Antibody Fv design against a Nocardioides DUF4429 protein

The target is a DUF4429 domain-containing protein from Nocardioides: MARTQLVGTNGRIDFTLDGLTFRRTKSEAEARGVERLHDVRWAQIDGATVGSTSTGKPVVLVRVAAAPTDLAGRHDPHAVKLKRSMTDEATEFVALVNDEIATRRRWDEAAEA

The starting Fv, numbered sequentially along each chain, is: VH: EVQLVESGGGLVQPGRSLRLSCTASGFSFRYFFMSWVRQAPGKGLEWVAEIESPRFGGHTEYAESVKGRFTISRDDSKSIVYLQMNSLRTEDTALYYCTRVDVILSPGGTPSFRYMDVWGKGTTVTVSS VL: DIQMTQSPSSVSASVGDRVTITCRASQSVDEGLNWYQQKPGKAPKLLIYAASDLQSGVPSRFSGSGSGTDFTLTISSLQPEDFASYFCQQTDSFPLTFGGGTKVEME

The predicted pose of the binder on its target:
């Protein structure tokens, strides 16, 4: 059974009704100074993009409101590196995240009217 | 802090009705599914009903044992889920839990798997003559 | 309806023991299986969803495995707070159904 998630080399992102959950091994979390399990609610997420490391590997970057923007990439709790072979999966996941953000903005605006 | 608080339980005679309420706080209620699960004294857990988020169409589902007698509904402006329980029977006697339901989506964006990640303390319904 | 057969119905164990609880579905539910813990007088608490995913705040001594029809919950080193009842639940198809429960009690 396929699930809405993205599995990278230094972490995993799960897509839920509450938001995105970042999961890392204990060793990866310690090495990067981040939590093993980190939840970000949809209201806190401004968007997602696919970027690259200096060696050309894909990175999914999730932009979180009020998060520091000047962290080094390996210390960014909202960045997940991927194998080069996973560029399509990264692109598809980022599209799903951005579509959910847009959908929720429409629903929230309708509720306010 | 995420909370679910049930109310409306009580002692009633068979054939009568009750309406349970569950007040939610601490989360974006309208985006979650909600459910009721019951537990008879000294027994296991039995799923009763689910109502989807309006984002997903607001569909309802019921256990066969309650279908036609119970109605689940929600008021998203008040963050309340209800269980209207009609034609009560002695076998409906249980502690009724309200649950928040998160989902795992299929690649097409439809709900695939459900999990009840927040539970209330429950409200007791006793049906006895 | 998918029947969930949970075994054993009870187990006596000591602190530090490895405890294994199994759950069998009457037909495949893929990874659509959750585990819940219930202590006496308390509401159930989600431990594991989607067969093997640990819920936030749940100790890593809990793990789940399996897919299809056969599933296992393992407590690698039982702690005093782990004496409780455990329930599996399939979420592949309606009606959603629970296993009969396993009571883990002090030897």

All structures and binding outcomes described here are computed, not measured.

Round 1. The starting design receives heavy-chain Y31->F and I104->Y. Y31, in CDR-H1, lies against target R104 and W107 and hydrogen-bonds to target D108 and the R104 backbone, while I104, in CDR-H3, rests on target R3. The pair scores far below the start, which remains the running best. The variant cannot be placed reliably, so its contacts are unknown. Losing the tyrosine hydroxyl plausibly removes a polar anchor on the target helix, though the bulkier CDR-H3 residue may also contribute.

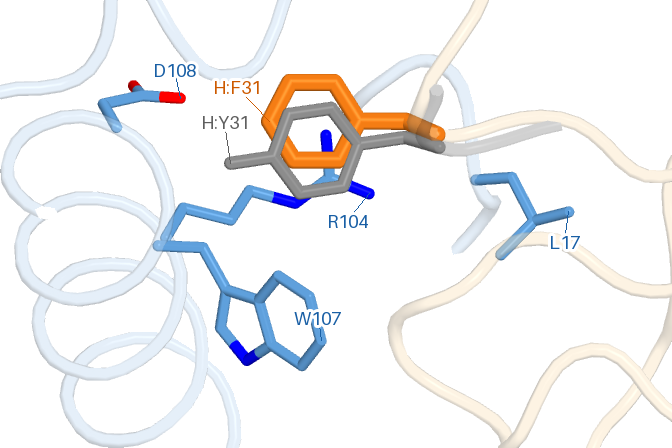
Heavy-chain Y31->F overlaid on the earlier pose, with the old side chain gray, the new one orange, and target L17, R104, W107 and D108 blue. Dashes in these pictures mark polar contacts in a single prediction; the description keeps to bonds found in a majority of the models.

Round 2. Heavy-chain F56->V and V101->W change residues around target L17, which F56 contacts from CDR-H2 and V101 only grazes from CDR-H3. The calculation strongly disfavors the combination and yields no dependable binding geometry. Valine may be too short to replace the ring against the leucine, or tryptophan too large for its site.

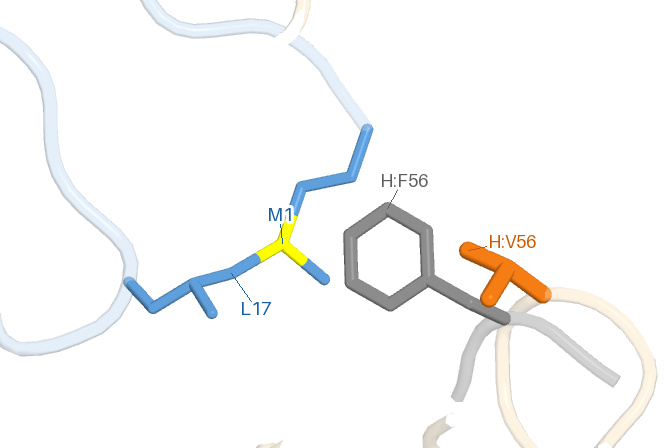
Heavy-chain F56->V with target M1 and L17.

Round 3. Heavy-chain D102->T is paired with light-chain S56->F. D102 touches target L17 and hydrogen-bonds to its backbone, whereas S56, in CDR-L2, just brushes target L37 and D39. Relative to the running best, the change is computed to be highly unfavorable. No trustworthy complex emerges. Branched threonine may fail to reproduce the backbone hydrogen bond, but its effect cannot be separated from that of the phenylalanine.

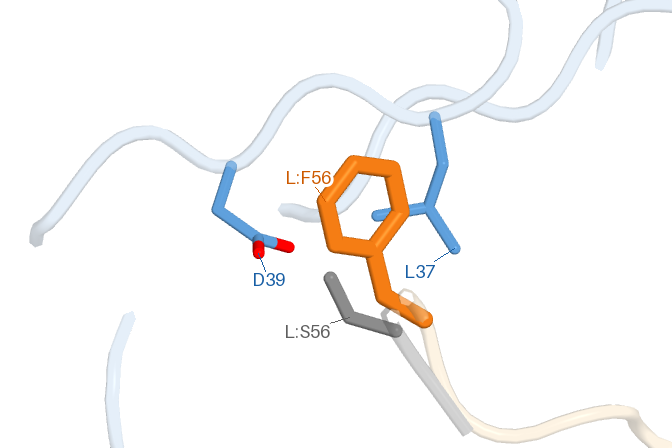
Light-chain S56->F overlaid on the earlier pose, with target L37 and D39.

Round 4. The substitutions are heavy-chain F32->Y and F56->M. Both phenylalanines sit against target L17, and F32 also meets target D18. In silico, this variant underperforms the running best by a wide margin. Its placement is uncertain, so there are no contacts to explain the drop. The added hydroxyl may lack room, or flexible methionine may be a poor stand-in for a flat ring.

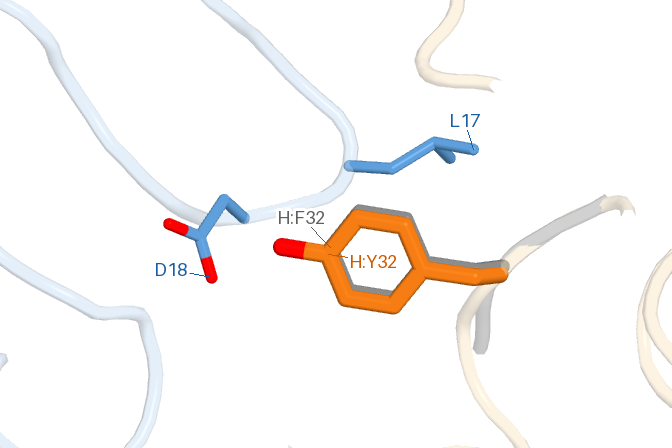
Heavy-chain F32->Y overlaid on the earlier pose, with target L17 and D18.

Round 5. Heavy-chain R30->I replaces an arginine that lies against target D108 and forms a salt bridge with it, and light-chain S56->Q replaces the serine skimming target L37 and D39. The result is about level with the running best, and neither substitution is kept. I30 now contacts target W107, as does heavy-chain R55, and Q56 settles against target L37. The new packing may offset the lost salt bridge, or that bridge may contribute little to begin with.

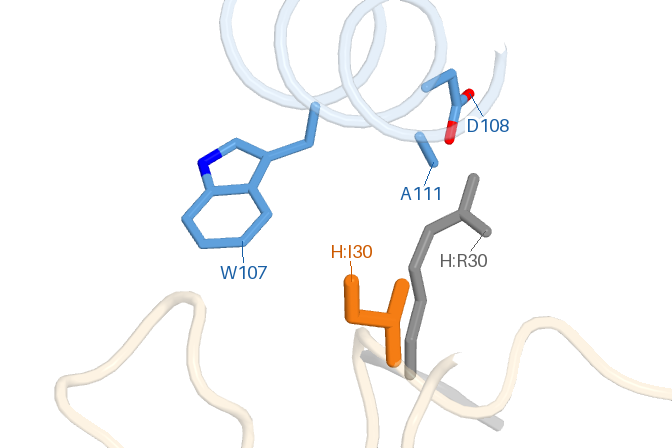
Heavy-chain R30->I with target W107, D108 and A111.

Round 6. Heavy-chain Y31->W and R55->L both face the target helix. Y31 engages target R104, W107 and D108, while R55, in CDR-H2, forms a salt bridge with target E100 and leans on T103. The variant scores far below the running best, and its orientation on the target is unresolved. Tryptophan is larger than tyrosine and lacks its hydroxyl, and leucine cannot pair with a carboxylate, so either could be responsible.

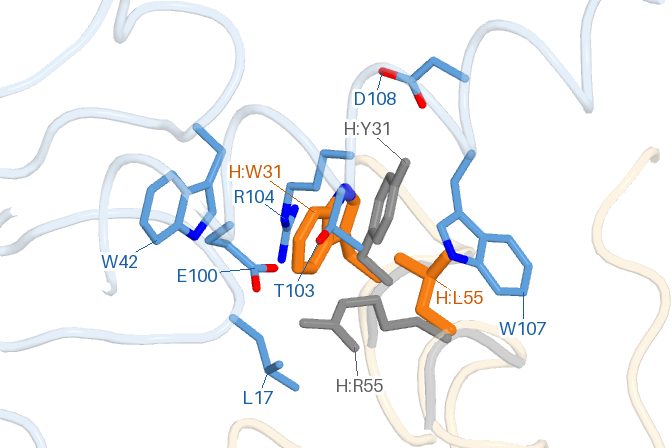
Heavy-chain Y31->W and R55->L overlaid on the earlier pose, with target L17, W42, E100, T103, R104, W107 and D108.

Round 7. Heavy-chain Y31->M and P54->W alter residues that both touch target W107, with Y31 also hydrogen-bonding to the same helix. The pair is heavily disfavored by the calculation, which offers no reliable view of the new contacts. Methionine gives up both the ring and the hydroxyl, and a tryptophan in place of compact proline might crowd the target's own tryptophan.

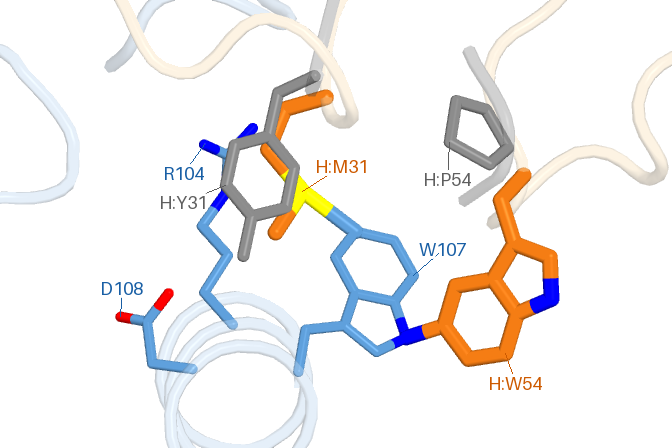
Heavy-chain Y31->M and P54->W with target R104, W107 and D108.

Round 8. Heavy-chain Y31->R replaces the tyrosine beside target R104, W107 and D108. It comes with heavy-chain L105->F, at a CDR-H3 residue whose backbone hydrogen-bonds to target T4 and which lies against target F15. Together they are computed to be very unfavorable, and the binding mode is left undefined. Arginine could be repelled by target R104, while a rigid phenylalanine could push the loop away from its backbone pairing.

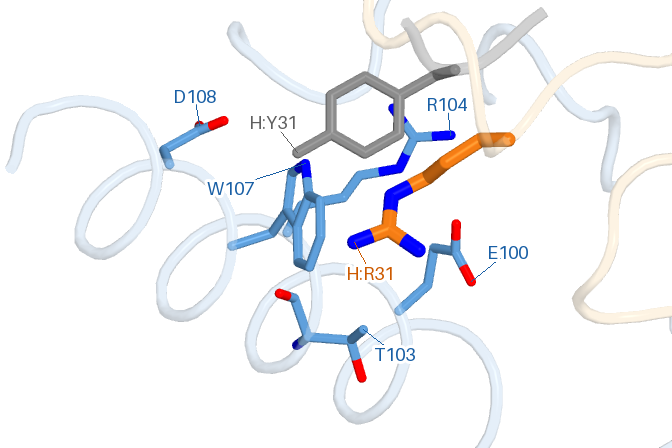
Heavy-chain Y31->R with target E100, T103, R104, W107 and D108.

Round 9. Heavy-chain P107->L and S112->F lie in CDR-H3 near the target's N-terminus, where P107 contacts A2 and S112 only just reaches M1. The calculation finds little difference from the running best, which stays in place. L107 keeps the contact with target A2, adds a backbone-to-backbone hydrogen bond to it, and reaches target E89 and F93, while F112 meets target T4. Replacing proline frees a backbone NH but also loosens a loop, which might cancel the gain. The added contacts alone do not explain the neutral result.

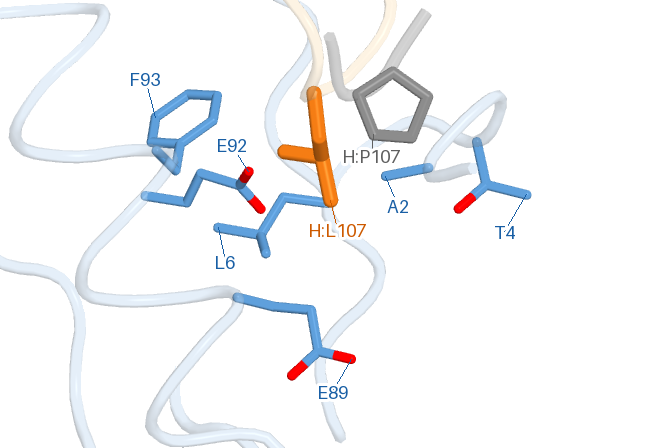
Heavy-chain P107->L, with the old binder overlaid on the new pose, and target A2, T4, L6, E89, E92 and F93.

Round 10. Heavy-chain P54->M and R55->W change neighbors in CDR-H2. P54 rests on target W107, and R55 touches target T103 and pairs with E100. The variant greatly underperforms the running best in silico and has no well-defined docking position. As in round 6, the positive charge facing target E100 is gone, a plausible shared cause, although removing proline may also alter the loop.

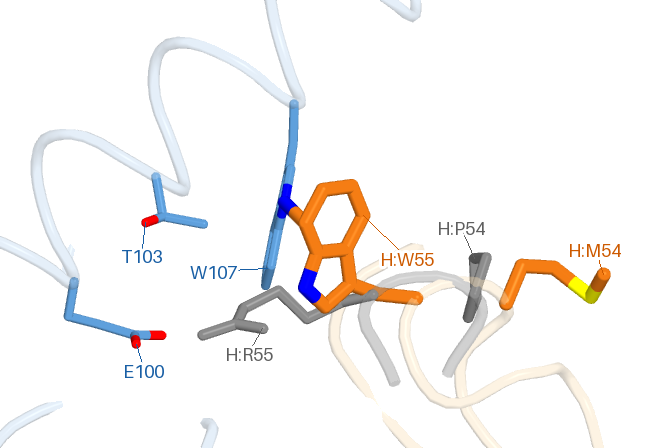
Heavy-chain R55->W and P54->M with target E100, T103 and W107.

Round 11. Heavy-chain D102->R and V103->Y replace adjacent residues that contact target L17, with D102 also bonding to its backbone. This design scores far below the running best. The modelled complex is too uncertain to read, but both new side chains are much larger and may keep CDR-H3 from approaching the target loop closely.

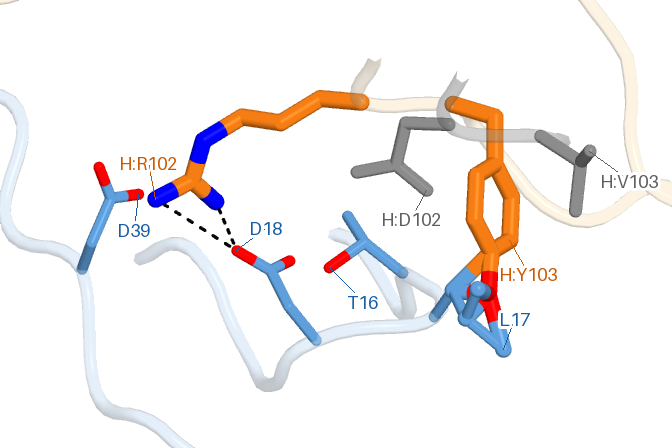
Heavy-chain D102->R and V103->Y with target T16, L17, D18 and D39.

Round 12. Heavy-chain R55->N accompanies light-chain E31->L. R55 engages target E100 and T103, whereas E31, in CDR-L1, has no consistent contact with the target. The calculation strongly disfavors the pair and does not settle on a binding arrangement. Short, neutral asparagine cannot keep the salt bridge, an explanation consistent with rounds 6 and 10. An indirect effect of the light-chain substitution remains possible.

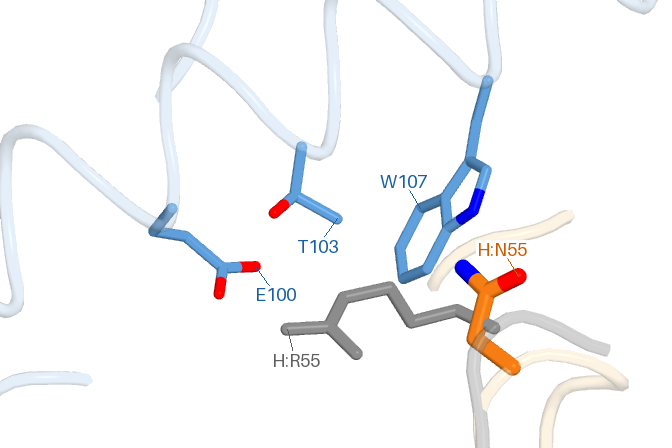
Heavy-chain R55->N with target E100, T103 and W107.

Round 13. Heavy-chain P54->K changes the proline against target W107, and heavy-chain D102->N changes the aspartate that touches target L17 and bonds to its backbone. The pair is computed to be favorable, and both substitutions pass into the new running best. K54 still contacts target W107, and N102 hydrogen-bonds to the backbone of target L17 and D18. Elsewhere, heavy-chain R55 reaches target W107 and heavy-chain L105 gains a backbone-to-backbone hydrogen bond with target F15. Asparagine keeps the size of aspartate, adds a hydrogen-bond donor and removes a negative charge near target D18, which probably suits this loop. Lysine may also suit the acidic residues along the helix, so neither substitution can take sole credit.

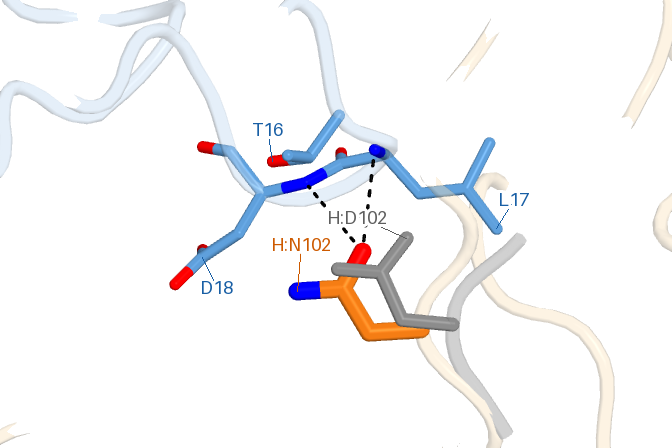
Heavy-chain D102->N with target T16, L17 and D18.

Round 14. Heavy-chain F56->L and light-chain D53->W are made on the design carrying K54 and N102. F56 contacts target L17, while D53 forms a salt bridge with target R12, touches R23 and sits near the like-charged D14. The variant scores below the running best and is dropped. L56 hardly reaches target L17, and W53 lies against target R12 and R23 without the salt bridge. The light-chain L54 backbone also loses its hydrogen bond to target R23. These losses apparently outweigh a new contact between heavy-chain L105 and target L17 and a new salt bridge between light-chain E31 and target R3.

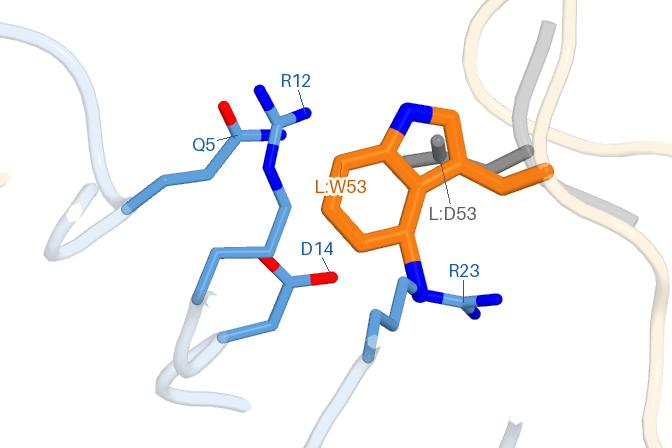
Light-chain D53->W with target Q5, R12, D14 and R23.

Round 15. Heavy-chain F56->Y and V103->A change residues that both lie against target L17, with V103 also joined to it by a backbone-to-backbone hydrogen bond. The variant outperforms the running best in silico and replaces it. Y56 retains the leucine contact and adds hydrogen bonds to target E100 and R104. A103 preserves the interactions that valine made, and light-chain D30 regains contact with target M1. Tyrosine likely helps by linking the target's loop and helix, although the smaller alanine may also ease the fit.

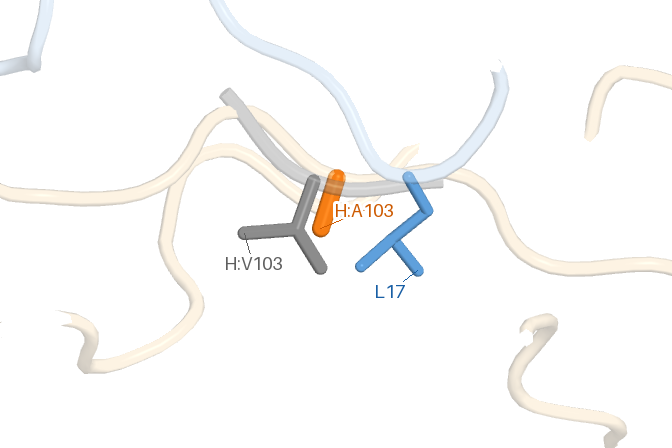
Heavy-chain V103->A with target L17.

The best design overall carries heavy-chain P54->K, F56->Y, D102->N and V103->A, with the light chain unchanged. It scores far above the start, and its interface is predicted with confidence. Its sequence is: VH: EVQLVESGGGLVQPGRSLRLSCTASGFSFRYFFMSWVRQAPGKGLEWVAEIESKRYGGHTEYAESVKGRFTISRDDSKSIVYLQMNSLRTEDTALYYCTRVNAILSPGGTPSFRYMDVWGKGTTVTVSS VL: DIQMTQSPSSVSASVGDRVTITCRASQSVDEGLNWYQQKPGKAPKLLIYAASDLQSGVPSRFSGSGSGTDFTLTISSLQPEDFASYFCQQTDSFPLTFGGGTKVEME

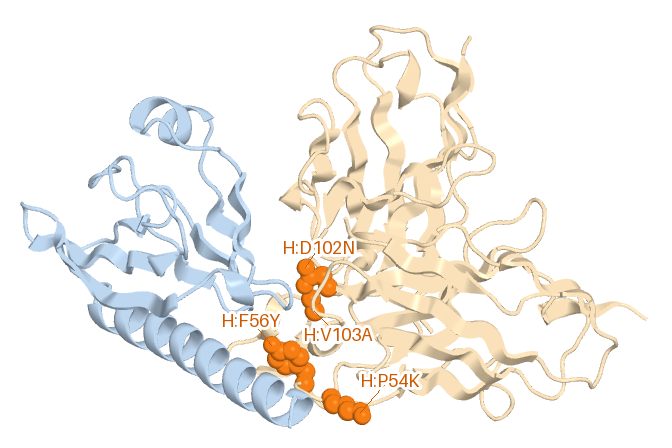
The whole final complex, with the target pale blue, the binder pale orange and the side chains that differ from the start as orange spheres.

The predictions favor a binder that holds both the target helix from E100 to D108 and the loop around target L17. Against the helix, they favor tyrosine at heavy-chain 31, for its ring and hydroxyl, and arginine at heavy-chain 55, opposite target E100. Every variant replacing either scores far lower, though always alongside another substitution. Lysine is accommodated at heavy-chain 54 beside target W107, and tyrosine at heavy-chain 56 covers target L17 while hydrogen-bonding to the helix.

In CDR-H3, the favored combination is a neutral amide at heavy-chain 102, a small side chain at 103 and leucine at 105, allowing hydrogen bonds to the target backbone at L17, F15 and T4. The favored light chain keeps D53 opposite target R3 and R12, with Y49 and the L54 backbone bonding to target R23.

With the caution that all substitutions come in pairs, the predictions argue against losing the aromatic ring at heavy-chain 56, placing bulky residues at heavy-chain 101 to 105, or trading light-chain D53 for tryptophan. Heavy-chain 30, 107 and 112 appear more tolerant, but the extra contacts made there bring no predicted gain in binding.